# Tuning a nanobody against a Rhodothermus marinus excisionase-family protein

The target is an excisionase-family DNA binding domain protein from Rhodothermus marinus.

Target sequence: MLKAEKEQRLDPLLLTPREVCALLRIGRTTLWELRRRGLLRAVYVGRSPRFRREDVEQLVERLAVKSPIE

Starting nanobody, numbered sequentially: EVQLVESGGGLVQTGDSLRLSCAASGSDFPFLYMAWFRQAPGKQRELVARVFLDSPNSYADFAKVRFTISRDTAKQTVYLQMSSLRPEDTAVYYCAVFEGLRFYWGQGTQVTVSS

A model of the two together, with the target as the first chain:
């Protein structure tokens, strides 16, 4: 598991695990797999993981570049 | 079954404007990511512009001044307003949406810009 970035923001640019799951339409198990593989990194507010919106956006865009056109 | 219906492409002259539209359906929820990509003959597909959540829209460098992406969330429709078109903008333009860690693509609409 990669360590979370220490820079934190007090605005809507940080997402909870529930918000990430809702946005990507995935379950908690899939979110855990993304974290384990280093594809999405958490930052922490206390003991609570948060995800930078920028990092979620970059994950989505990386997937778009590698997706075949059908 | 996600479905994308693209329209608005065509043959135009250098300097003209075009507006592309893409209506997305087949999901019970609004798509969080909608985008336009393009692919010219012999080149790799490249992002043109995208809408993601309530974040500021993102544009490729070549599109920043001349193109504007917008979205009608109620209609699940994304638009690309292209202005000051140039022959190098000639490409097939693809609409894309993201759901469930997968991308879905339209069949593409041809934009051809003559000198």

The site is mostly helical. The target's L23, L24, L34, V56, V60, L63 and A64 form a hydrophobic surface, accompanied by charged R25, R53, E57 and E61 and a loop running from S67 to I69. All structures and outcomes here are model predictions, untested by experiment.

## Trial 1: F29->D

The binder's F29, in CDR1, rests against target R25. Set against the starting design, the aspartate variant is predicted to bind about equally well. D29 keeps that contact without forming a salt bridge, so the ring looks dispensable.

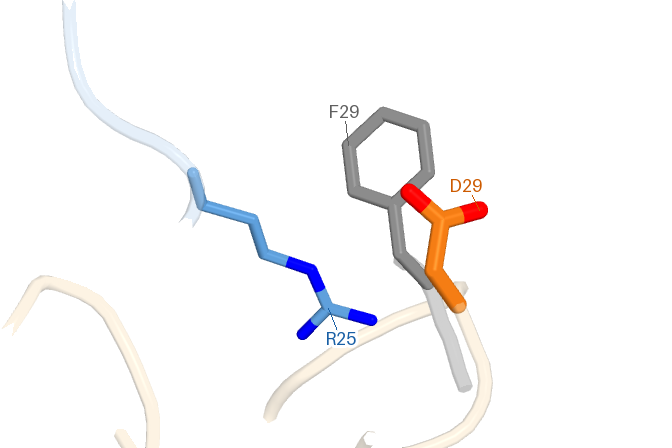
F29->D beside target R25, with the old side chain gray, the new one orange and target residues blue. Dashes in these pictures mark polar contacts in a single prediction; the discussion ignores those that don't recur across predictions.

## Trial 2: S27->T

The binder's S27, also in CDR1, only grazes target R25. With threonine, the predicted association seems to hold. T27 makes no steady target contact, and the starting design stays in place.

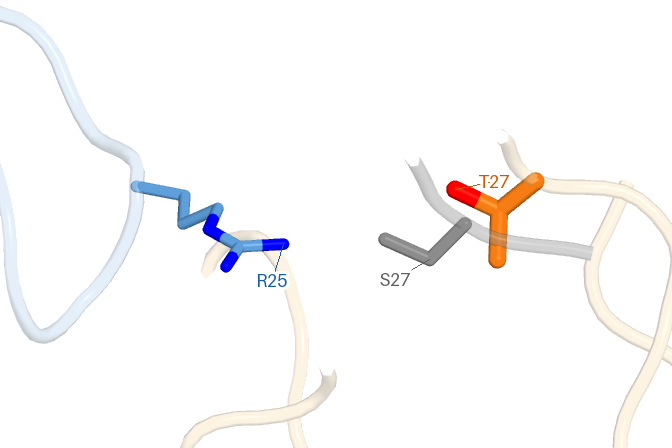
S27->T near target R25.

## Trial 3: F29->E

Glutamate now replaces the binder's ring lying against target R25. This makes the nanobody bind better in the model, and it becomes the best design so far.

E29 still leans on the arginine. Elsewhere, binder R45 and L53 gain hydrogen bonds to target V65 and R53, while binder D54 loses its salt bridge and G100 its backbone hydrogen bond. Glutamate's longer reach might suit R25, but the contacts don't clearly explain its advantage over aspartate.

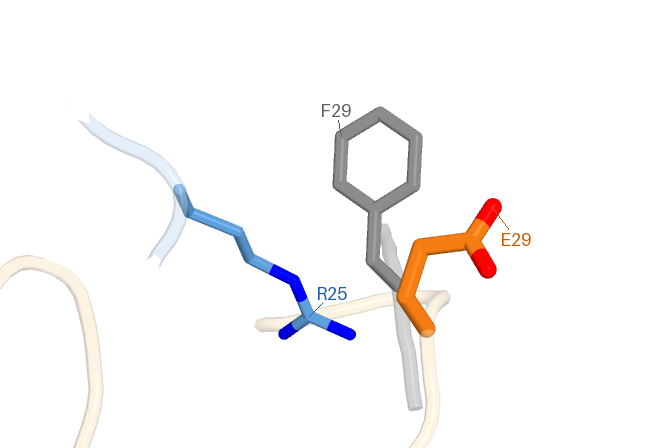
F29->E beside target R25.

## Trial 4: L32->F + E99->D + F103->I

The binder's L32 (CDR1) touches target L23. In CDR3, E99 forms a salt bridge with target R25, and F103 covers target V60, L63, A64 and S67. Compared with the best design so far, this variant has superior predicted binding, so all three substitutions carry forward.

F32 spreads across target L23, L24, V56, E57 and V60. D99 keeps the salt bridge, I103 gives up only V60, and binder G100 regains its backbone bond to target L24. Broader hydrophobic coverage by F32 is a plausible cause, though no substitution is tested alone.

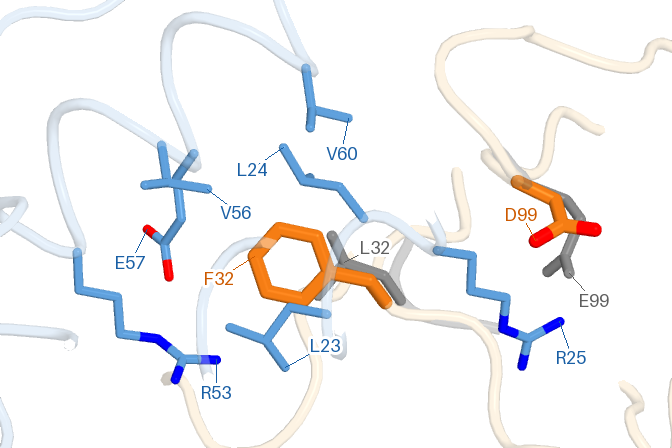
L32->F and E99->D with target L23, L24, R25, V56, E57 and V60.

## Trial 5: F98->L

The binder's F98, in CDR3, sits against target L24 and V60. With leucine, the modelled association seems to improve, giving a new best design so far.

L98 retains only V60, but binder L101 now reaches target L24 and L63. A somewhat smaller hydrophobic side chain may let its neighbour settle onto the surface.

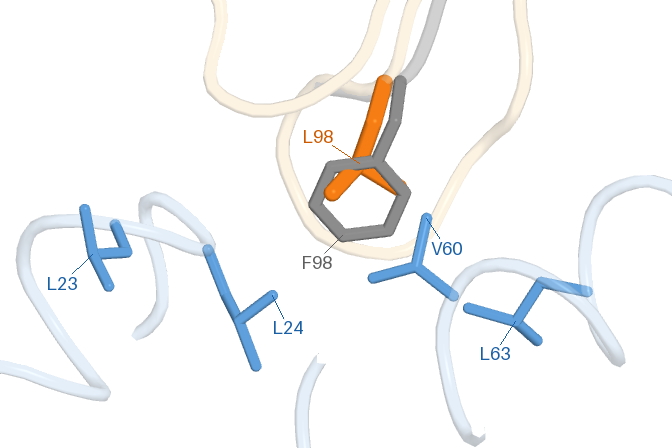
F98->L among target L23, L24, V60 and L63.

## Trial 6: L98->A

Alanine trims the binder's leucine, which contacts target V60. The substitution is predicted to make binding worse, so L98 stays. A98 hardly reaches V60, suggesting that this position needs enough bulk to fill the space.

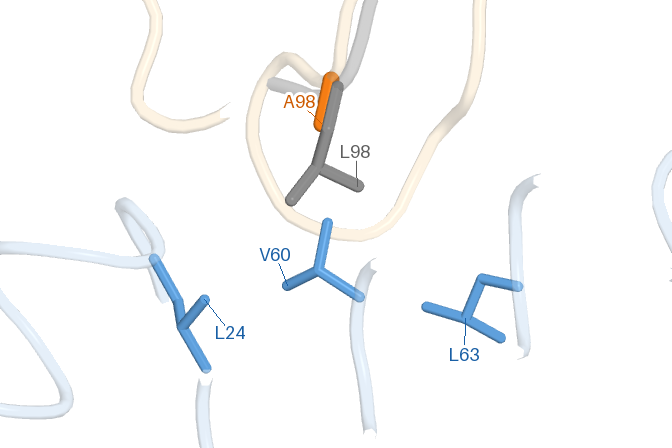
L98->A with target L24, V60 and L63.

## Trial 7: D54->G + L98->F + D99->F

The binder's D54 (CDR2) brushes target R53, L98 meets target V60, and D99 pairs with target R25. Against the best design so far, computed binding is inferior, and the set is dropped.

G54 makes only glancing contacts, and F99 lies against R25 without a salt bridge. F98 reclaims target L24 and L63 while binder L101 loses both, mirroring trial 5. Crowding and the lost charge pair could each contribute.

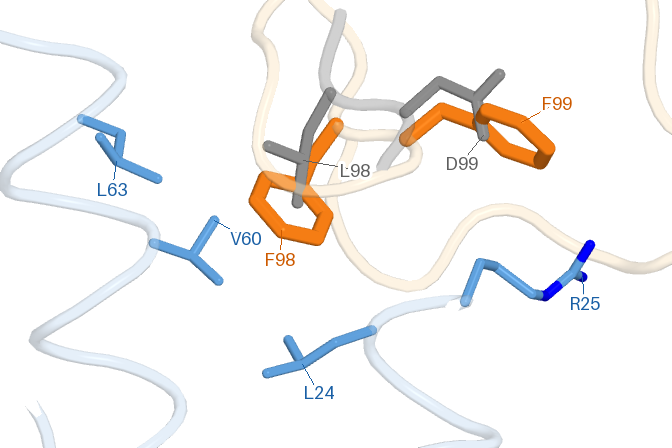
L98->F and D99->F with target L24, R25, V60 and L63.

## Trial 8: F32->W + L53->F + L101->I

The binder's F32 covers target L23, L24, V56 and V60, and its L53 (CDR2) makes a backbone hydrogen bond to target R53. Binder L101 touches target L24, I26, L34 and L63. With these substitutions, the predicted association deteriorates sharply, and none is kept.

W32 and F53 each contact only L23, while I101 loses L24 and I26. All remain hydrophobic, so shape is probably the problem, though the blame can't be divided.

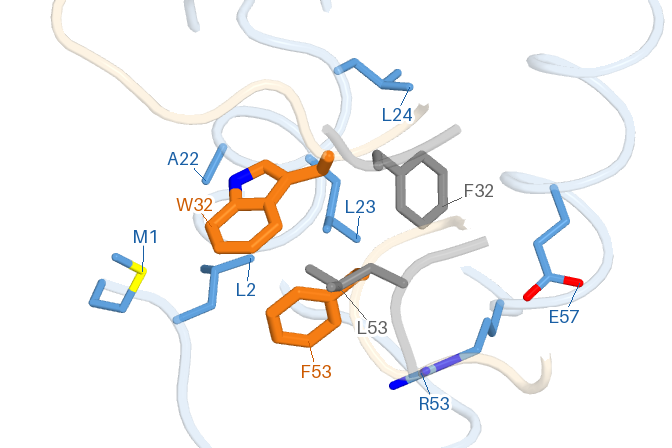
F32->W and L53->F near target A22, L23, L24, R53 and E57.

## Trial 9: S27->T + F32->H + I103->K

By now the binder's S27 hydrogen-bonds to target R25. Its F32 covers the patch around target L24, and I103 meets target L63, A64 and S67. These substitutions make the nanobody bind far worse in the prediction and are discarded.

The model finds no reliable binding arrangement. Since T27 was harmless earlier, the likelier cause is putting polar histidine and charged lysine against largely nonpolar surfaces.

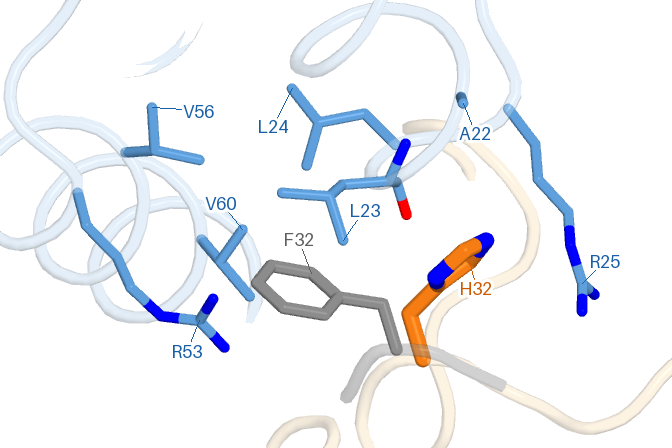
F32->H among target L23, L24, R25, V56 and V60.

## Trial 10: S27->D

Aspartate replaces the binder's serine that hydrogen-bonds to target R25. Predicted binding is about level with the best design so far, so S27 stays. D27 does form a salt bridge, but binder D99 already offers R25 one, and another may add little.

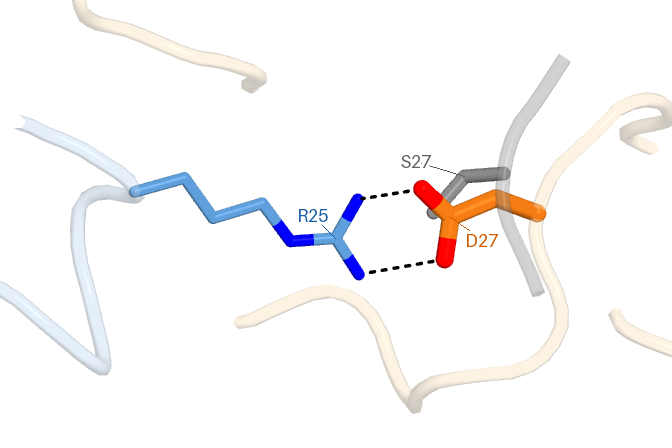
S27->D beside target R25.

## Trial 11: L98->N

Asparagine replaces the binder's leucine against target V60. The modelled association seems to deteriorate greatly, and leucine is retained. The variant cannot be placed with confidence. Asparagine is close to leucine in size, so burying its polar amide is the probable cost.

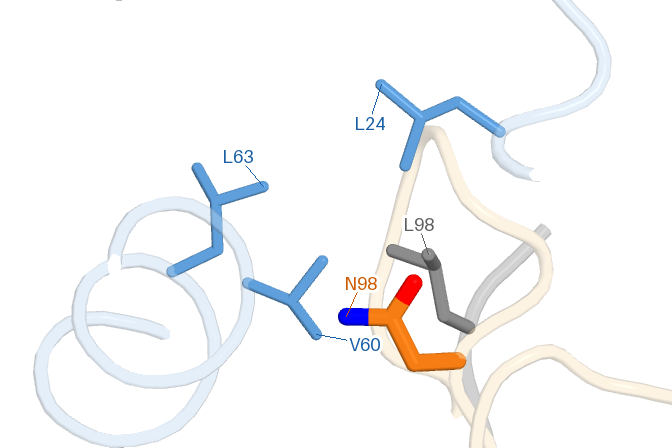
L98->N laid onto the earlier design's pose, with target L24, V60 and L63.

## Trial 12: F52->D

The binder's F52, in CDR2, lies across target E57, V60 and E61. Aspartate makes predicted binding far worse and is rejected. No dependable complex emerges, plausibly because the substitution uncovers V60 and puts a negative charge beside two glutamates.

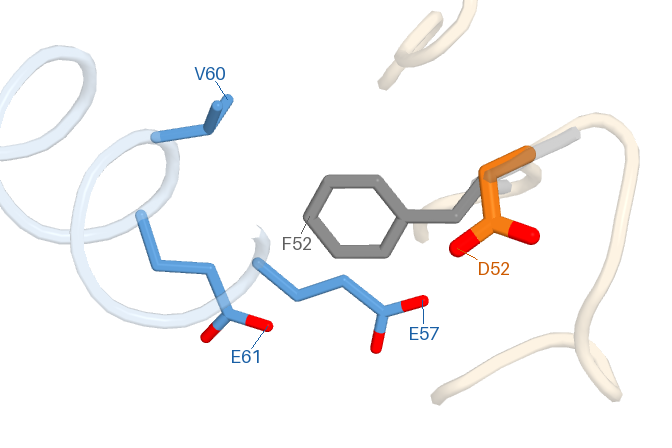
F52->D laid onto the earlier design's pose, with target E57, V60 and E61.

## Trial 13: F31->D + F52->V + L53->V

The binder's F31 (CDR1) leans on target R25, F52 spans target E57, V60 and E61, and L53 bonds through its backbone to target R53. Next to the best design so far, computed binding is far inferior, so nothing carries forward.

D31 gains a salt bridge with R25 and V53 keeps the backbone bond, but V52 reaches only E57. Lost coverage at position 52 would fit trial 12, although the other substitutions may contribute.

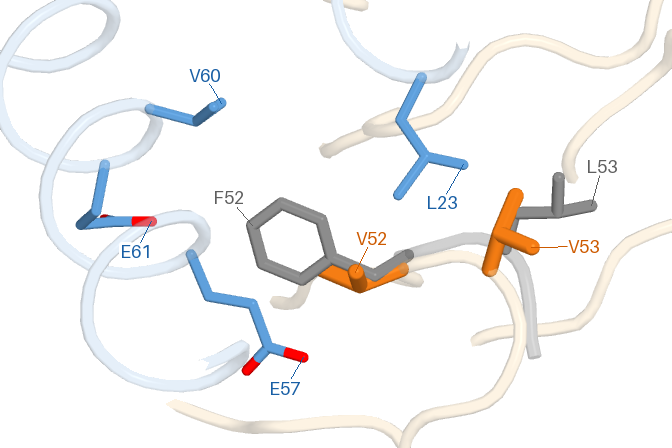
F52->V and L53->V with target L23, E57, V60 and E61.

## Trial 14: I103->S

The binder's I103 nestles against target L63, A64 and S67. With serine, the predicted association weakens greatly, and isoleucine stays.

S103 only skims target L63, A64 and P68, and the binder's framework R45 loses its hydrogen bonds to the target backbone at A64, V65 and S67. Isoleucine may help seat this end of the helix.

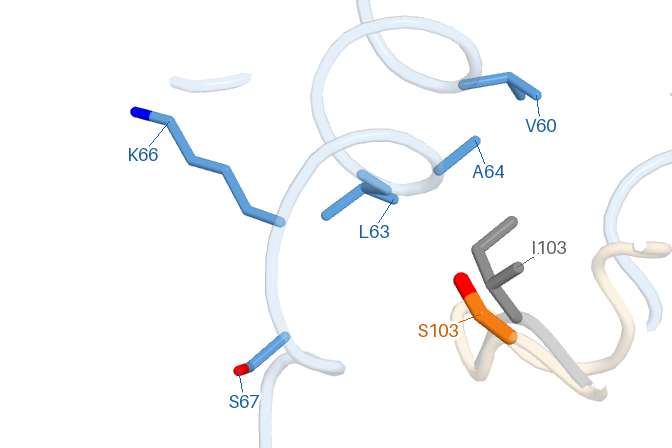
I103->S with target V60, L63, A64, K66 and S67.

## Trial 15: Y33->E

The binder's Y33, in CDR1, covers target V60 and A64. Glutamate is predicted to make binding much worse and is not adopted. The model settles on no convincing complex, perhaps because a charge replaces a ring on a nonpolar patch near target E57 and E61.

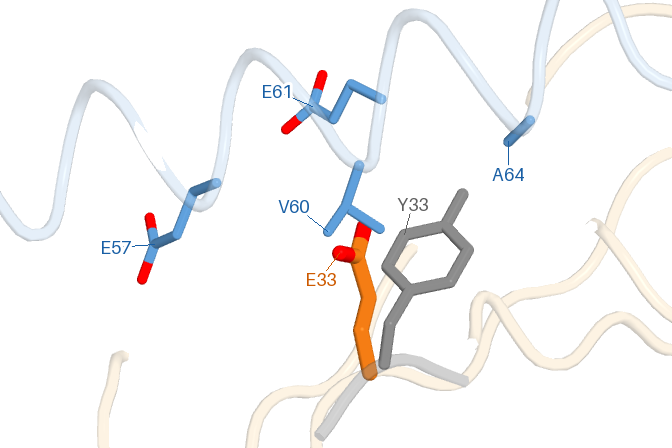
Y33->E laid onto the earlier design's pose, with target E57, V60, E61 and A64.

## Trial 16: P30->Y + S55->W + I103->M

The binder's P30 (CDR1) makes a backbone hydrogen bond to target R25, and S55 (CDR2) hydrogen-bonds to target R53 and E57. Binder I103 meets target L63, A64 and S67. Set against the best design so far, the variant has far poorer predicted binding and is dropped.

Y30 preserves the backbone bond, but W55 trades its hydrogen bonds for contact with target L15, R53 and E57. M103 keeps only A64, and binder F32 loses target V56 and V60. The bulkier residues may shift the interface, though none can be singled out.

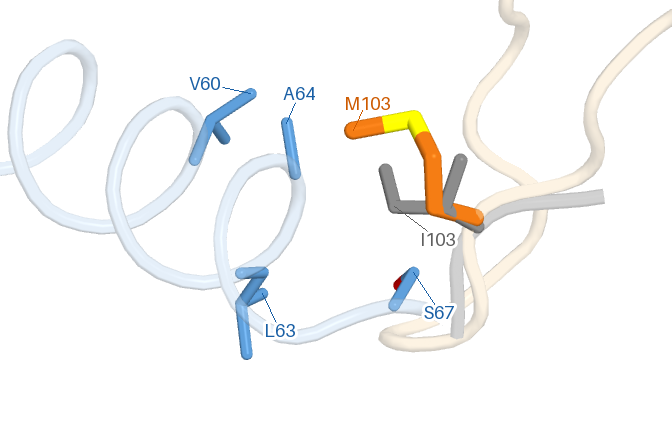
I103->M with target V60, L63, A64 and S67.

## What the target wants

The best design overall comes from trial 5. It carries F29->E + L32->F + F98->L + E99->D + F103->I and is predicted to bind far better than the start, with a confidently modelled interface.

Final sequence: EVQLVESGGGLVQTGDSLRLSCAASGSDEPFFYMAWFRQAPGKQRELVARVFLDSPNSYADFAKVRFTISRDTAKQTVYLQMSSLRPEDTAVYYCAVLDGLRIYWGQGTQVTVSS

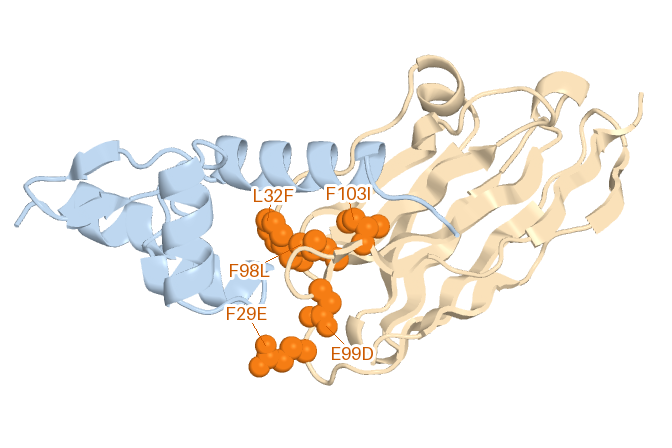
The final complex, with the target pale blue, the binder pale orange and side chains that differ from the start as orange spheres.

The predictions favor well-fitted hydrophobic coverage of the target's helices. That means aromatics at binder positions 32, 33 and 52 around target V60, leucine at 98 and 101, and isoleucine at 103 against target L63 and A64. Position 98 is the clearest case, with leucine beating phenylalanine, alanine and asparagine. The preferences at 32 and 101 rest only on combined substitutions.

Around this core, the favored design meets target R25 with binder E29, a salt bridge from D99 and CDR1 backbone hydrogen bonds. Binder R50 and S55 engage target E61 and E57, while framework R45, Y94 and W105 hold the target's loop from S67 to I69.

The predictions argue against acids at binder positions 33 and 52, small or polar residues at 98 and 103, and counting on extra salt bridges to target R25 to make up for lost hydrophobic contact.